A binder for this site on a BLUF domain-containing protein from Mesorhizobium has two kinds of chemistry to satisfy. A helix presents leucine, valine and tyrosine side chains, while the neighbouring strands mix small hydrophobic residues with charged ones, so covering the nonpolar surface risks taking water away from the charges. All structures and outcomes here are computed predictions, and none has been tested at the bench.

The target sequence is: MPLRIVYVSTLEQHVTEAELAALVDKAAAFNTSHGITGILAVEDRRVCQILEGPDATVDALFASIKRDDRHAGIVELVRHGIDATTFDDWGMVRRGMLDIVVAAYAA

The starting design, an 86-residue minibinder, is: MKNEELRKKLKKVLIKLRKRGFSDVDIKFDLITIFGRLMNVLNTDHSEEEKKEILDAAEDELEKLSKKIDIEELKEMKEILKELRN

In silico complex, binder last:
């Protein structure tokens, strides 16, 4: 059964645009190879991410995300099983954070 | 039954917030965080201590945000928070 996790956080000030781009590339590769879909919304230094995929895989990824010191103030908003994933892939967007949250609660 | 009614009310608040079209990232982030804390209390089992901590954080954030903006949705979330403490 797929798991959905939604969280918010704030990037540390030392994280550069180049470092963020590298994180996104690495995350996209990992998520694709592990059946994880969703959206990472980054507006300024504010982060909201939706992760959907195999239960154990998503849970382990979120544990790794919580240990990552490139952001702080992590708040888990959603954790529940879902019947089917909502997203076809995983990617980053630079706007529409509220739209993403609406989509997460609509499904 | 009470929780299902509160979930529906809170989801309606989220839709109203989306329609407002906020451009300020910090306001959007604060609104999302507050909304998410309340939904987390509704959707997840917590000890009484954990529930109090989550609701205290949401209340503090609501009070801070109320100094920046004056909208009905904040009053609606304050009422939902009050119901969750009972």

We begin with Leu14→Gln, in the binder's first helix, where leucine rests against the target's Val101 and Val102. Bearing this replacement, the binder is predicted to bind less strongly. Glutamine keeps only Val102, and the binder's Ile15 loses its contact with that valine. An amide is probably a poor partner for this greasy patch, and the starting sequence remains the working design.

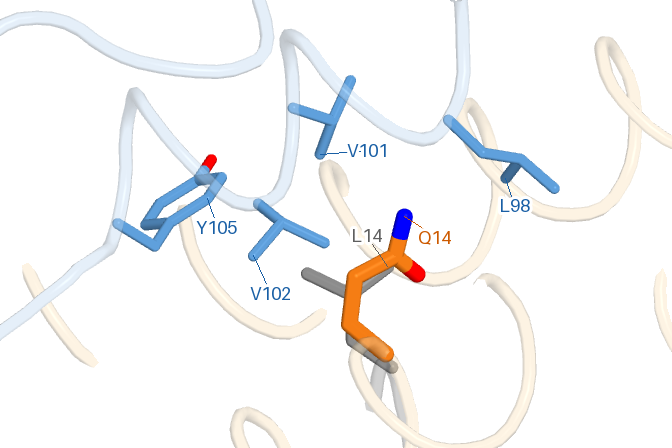
Leu14→Gln beside the target's Leu98, Val101, Val102 and Tyr105, with the old side chain gray, the new one orange and target residues blue. In every panel, a dashed line is a polar contact in that particular model; the discussion ignores those that don't recur across predictions.

Asp26→Arg + Thr33→Val + Asn40→Gly alters the second helix. Asp26 forms a salt bridge with the target's Arg46, while Thr33 and Asn40 only graze its strands. With these replacements, binding is expected to suffer. Arg26 and Val33 make marginal contacts, Gly40 makes no lasting one, and the binder's Arg37 leaves the target's Val75. Putting arginine opposite arginine is the obvious suspect, though the effects cannot be separated.

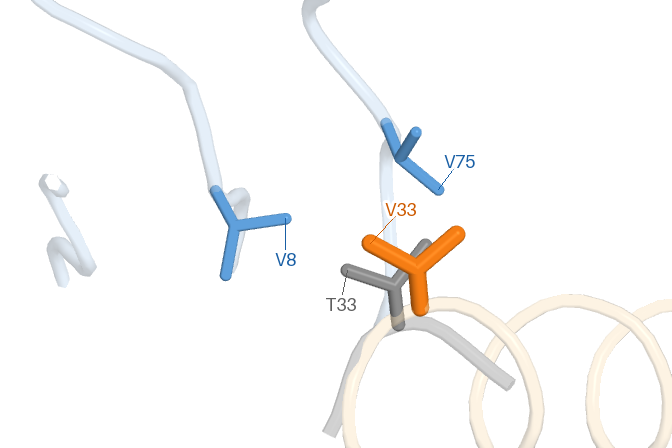
Thr33→Val with the target's Val8 and Val75.

Phe35→His changes a second-helix ring that lies against the target's Val101 and Tyr105. The computed change in binding is an increase, and this becomes the working design. Histidine retains only Tyr105, but the binder's Leu14 now reaches that tyrosine too, and its Asn40 hydrogen-bonds to the backbone of the target's Glu76. The smaller ring may let its neighbours settle closer.

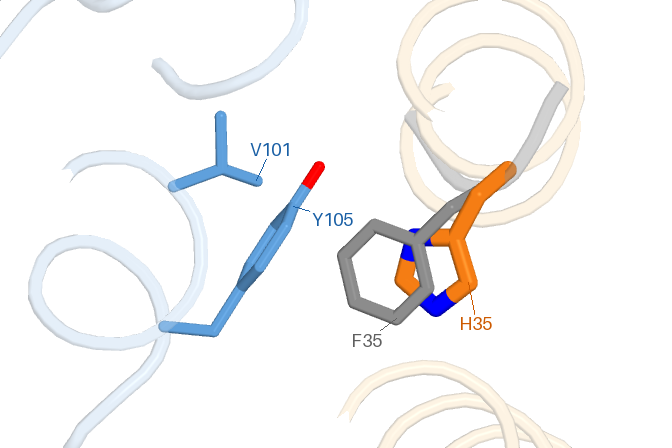
Phe35→His with the target's Val101 and Tyr105.

Lys11→Arg + Leu17→Phe + Arg18→Gln reworks the first helix. Lys11 and Leu17 merely brush the target's Tyr105 and Leu98, respectively, while Arg18 contacts its Val102 and forms a salt bridge with its Asp99. The variant shows a gain in predicted affinity, and all three replacements join the working design. Arg11 remains peripheral, but Phe17, Gln18 and Leu14 now gather around the target's Leu98. Gln18 also keeps Val102 and hydrogen-bonds to Asp99. Better burial of Leu98 plausibly outweighs the lost salt bridge, although no single replacement can claim the credit.

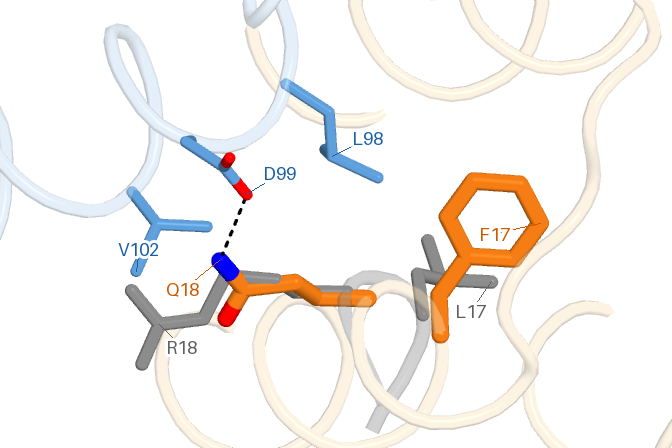
Arg18→Gln and Leu17→Phe with the target's Leu98, Asp99 and Val102.

Arg11→Phe + Asp26→Gly + Arg37→Ser involves a light contact with the target's Tyr105, the bridge to its Arg46 and packing against its Val75. Predicted affinity goes down. Phe11 spreads across the target's Val102, Tyr105 and Ala106, but Gly26 hardly reaches Arg46 and Ser37 has no stable partner. The added helix contact seems not to repay the losses on the strands.

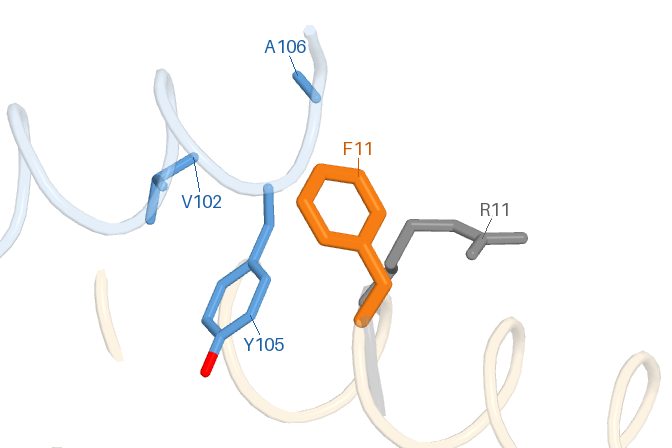
Arg11→Phe with the target's Val102, Tyr105 and Ala106.

His35→Trp replaces the histidine lying against the target's Tyr105. The model says this weakens the interface. Tryptophan reaches both Val101 and Tyr105, but the binder's Leu14 and Met39 lose the tyrosine. The bulky indole probably crowds them out, consistent with histidine faring better than phenylalanine.

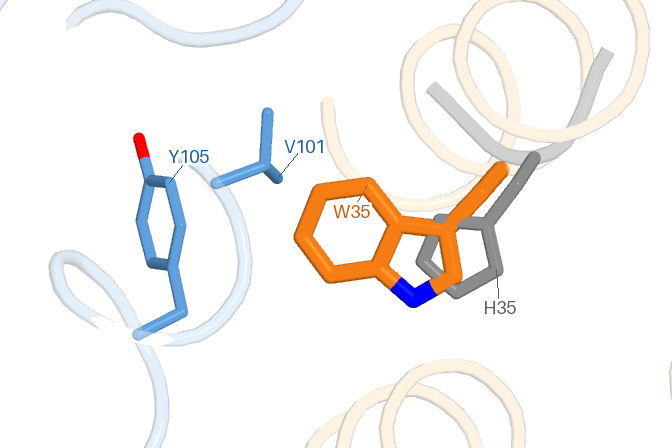
His35→Trp with the target's Val101 and Tyr105.

Thr33→Met changes a residue that, in the working design, now sits against the target's Val8 and Val75. With methionine there, the binder is predicted to hold less tightly. Only the Val75 contact survives, suggesting that a short, branched side chain fits these two valines better than a long, flexible one.

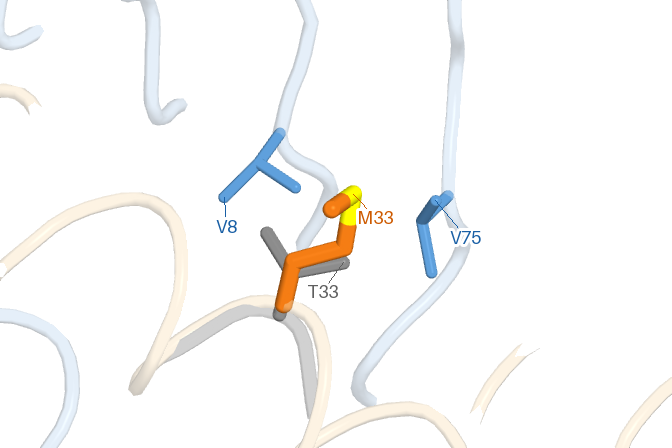
Thr33→Met with the target's Val8 and Val75.

Leu14→Phe returns to the first-helix leucine, which now touches the target's Leu98, Val102 and Tyr105. If this replacement were made, binding would be expected to suffer badly. The ring trades Tyr105 for Val101, and the binder's Thr33 loses the target's Val75, although His35 gains a hydrogen bond to the tyrosine. Since glutamine also fared worse than leucine, this position appears to need leucine's shape as well as its hydrophobicity.

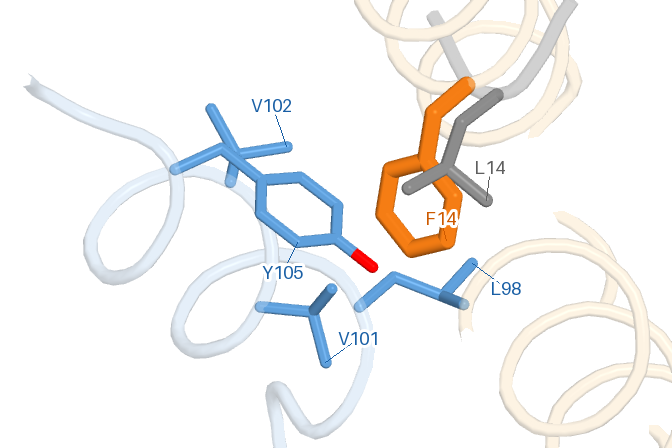
Leu14→Phe with the target's Leu98, Val101, Val102 and Tyr105.

Lys28→Leu + Phe29→Tyr + Thr33→Tyr falls in the second helix. Lys28 pairs with the target's Glu43 and leans on its Leu98, Phe29 covers its Val8, Ser9 and Arg46, and Thr33 meets its Val8 and Val75. The result is a large loss of predicted affinity. The binder can no longer be placed reliably, so there are no new contacts to read. Removing a salt bridge while adding two tyrosines over the strands could well spoil the fit, but the blame cannot be apportioned.

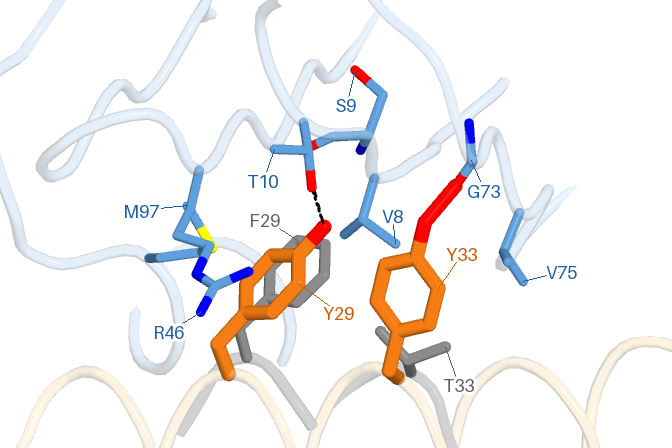
Phe29→Tyr and Thr33→Tyr with the target's Val8, Ser9, Thr10, Arg46, Gly73, Val75 and Met97.

Gln18→His replaces the glutamine that touches the target's Leu98 and Val102 and hydrogen-bonds to its Asp99. Predicted affinity falls sharply. Histidine keeps the same partners, hydrogen bond included, so the contacts do not explain the drop.

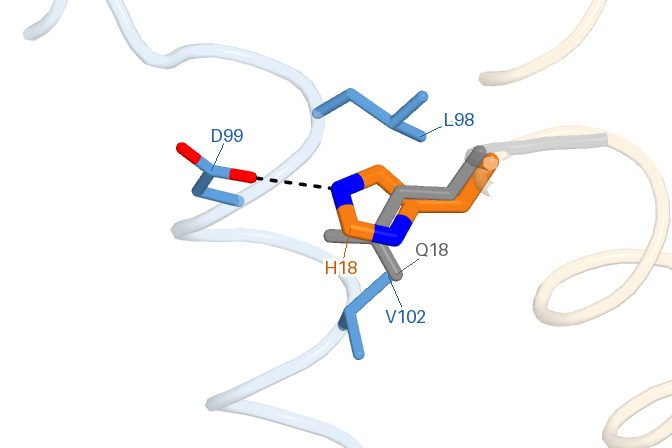
Gln18→His with the target's Leu98, Asp99 and Val102.

Gly36→Met adds a side chain where the second helix just skims the target's Leu77 and Tyr105. The modelled interface is much weaker. Methionine engages both, along with the target's Val78, and some contacts appear elsewhere. However, the binder's Leu14 and His35 lose Tyr105, and its Thr33 loses the target's Val75. Glycine probably allows a close approach that a long side chain disturbs.

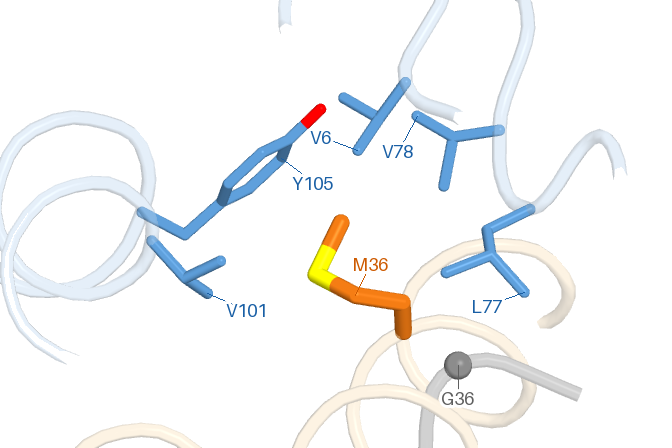
Gly36→Met with the target's Val6, Leu77, Val78, Val101 and Tyr105.

Leu14→Ala + Gln18→Met + Asp30→Trp changes two residues seated on the target's helix and one that only grazes its Arg46. Carrying these, the binder is predicted to bind far less strongly. Ala14 falls out of contact, Met18 keeps the packing but loses the hydrogen bond to the target's Asp99, and Trp30 stays marginal. The likely cost is lost burial and polar pairing, with little in return.

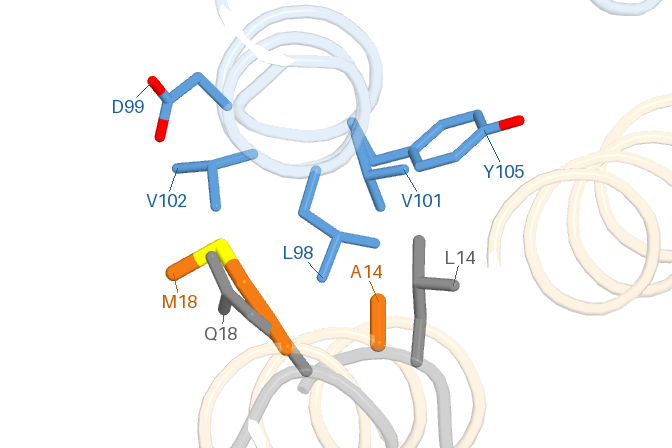
Gln18→Met and Leu14→Ala with the target's Leu98, Asp99, Val101, Val102 and Tyr105.

In Asp26→Gly + Ile32→Leu + Arg37→Asn, the outgoing aspartate pairs with the target's Arg46, the isoleucine nestles among its Met97, Leu98 and Val101, and the arginine lies on its Val75. Binding is expected to be severely compromised. Leu32 keeps those partners and adds the target's Val8, but the salt bridge disappears, Asn37 scarcely reaches Val75, and the binder's Thr33 loses it. A loosened hold on the strands is again plausible, though Leu32 may contribute.

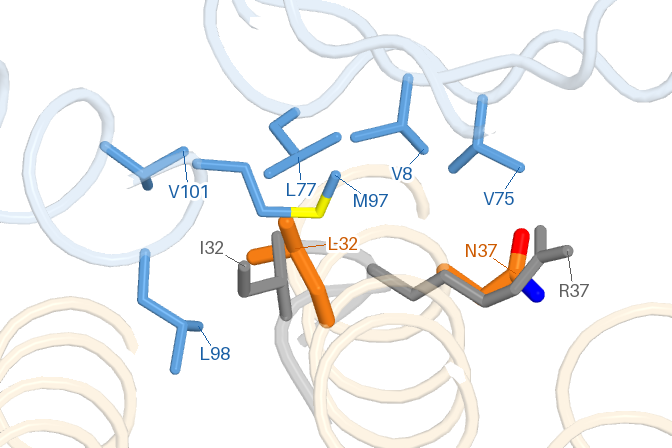
Ile32→Leu and Arg37→Asn with the target's Val8, Val75, Leu77, Met97, Leu98 and Val101.

Phe17→Glu exchanges the first-helix ring covering the target's Leu98. The computed effect on binding is a decrease. Glutamate makes only glancing contact with the leucine, and the binder's His35 slips off the target's Tyr105. A carboxylate presumably prefers solvent to this nonpolar surface.

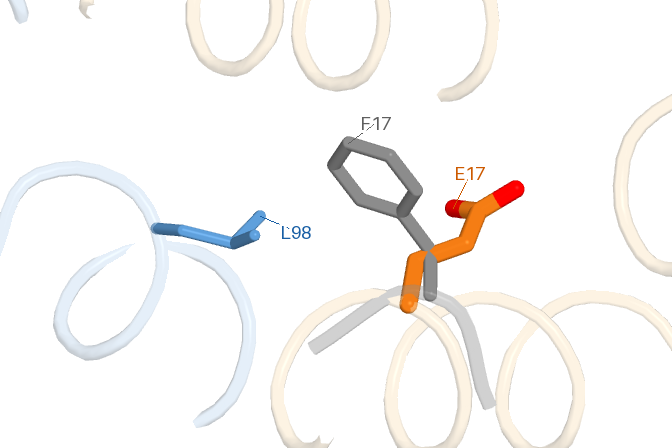
Phe17→Glu with the target's Leu98.

Asn40→Asp alters a second-helix residue that at this stage only brushes the target's Glu76 and Leu77. This variant loses predicted affinity. The contacts are unchanged and offer no explanation, though repulsion between the new carboxylate and Glu76 is possible.

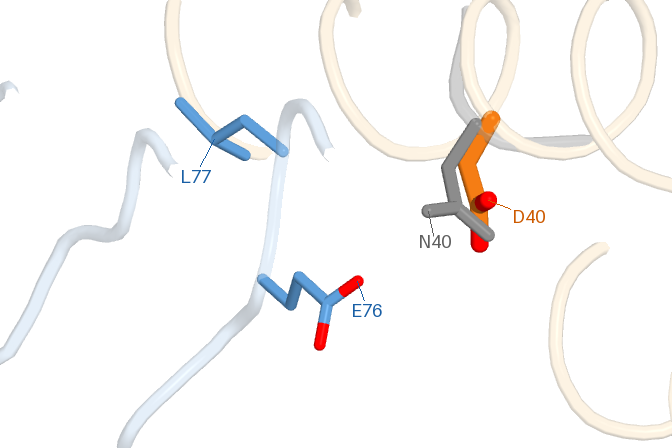
Asn40→Asp with the target's Glu76 and Leu77.

His35→Leu revisits the histidine against the target's Tyr105. Predicted affinity goes up, and leucine enters the working design. It keeps the tyrosine contact, while the binder's Leu14 loses the target's Leu98, so the contacts alone do not account for the gain. Leucine may combine the modest size of histidine with a nonpolar surface that is cheaper to bury.

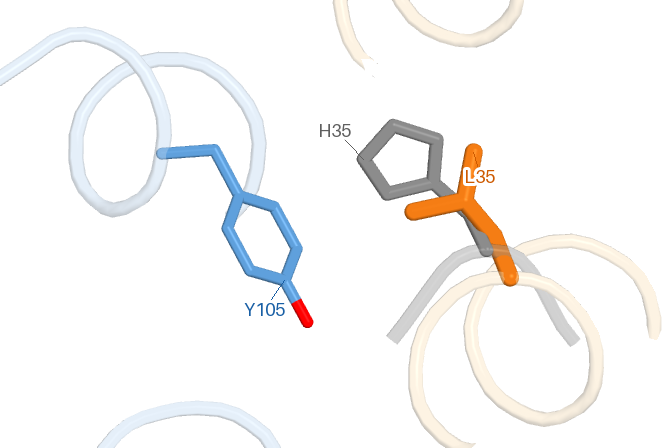
His35→Leu with the target's Tyr105.

The best design is therefore Lys11→Arg + Leu17→Phe + Arg18→Gln + Phe35→Leu. It is predicted to bind far better than the starting design, with a confidently modelled interface.

Its sequence is: MKNEELRKKLRKVLIKFQKRGFSDVDIKFDLITILGRLMNVLNTDHSEEEKKEILDAAEDELEKLSKKIDIEELKEMKEILKELRN

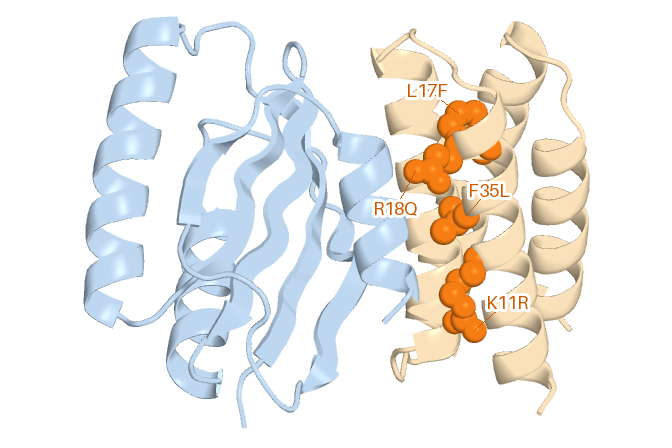
The final complex, with the target pale blue, the binder pale orange and the side chains that differ from the start as orange spheres.

Against the target's helix, the predictions favor closely fitted hydrophobic side chains. The binder's Leu14 lies on Val101, Val102 and Tyr105, its Phe17 on Leu98, and its Leu35 on Tyr105, supported by its Ile32 and Met39, neither of which was varied alone. At binder position 18, glutamine supplies both packing and a hydrogen bond to the target's Asp99.

Across the strands, the predictions favor keeping the binder's Asp26 and Lys28 paired with the target's Arg46 and Glu43, Phe29 over the target's Val8, and Thr33 and Arg37 on its Val75. Except for Thr33, that evidence comes from combined replacements. On the binder, they favor a tiny residue at 36 and a neutral one at 40, and they argue against large rings at 14 or 35, glutamine at 14, glutamate at 17, histidine at 18 and a long side chain at 33. A larger residue that gains contacts of its own can cost its neighbours theirs, so the fit of the whole interface is the better guide.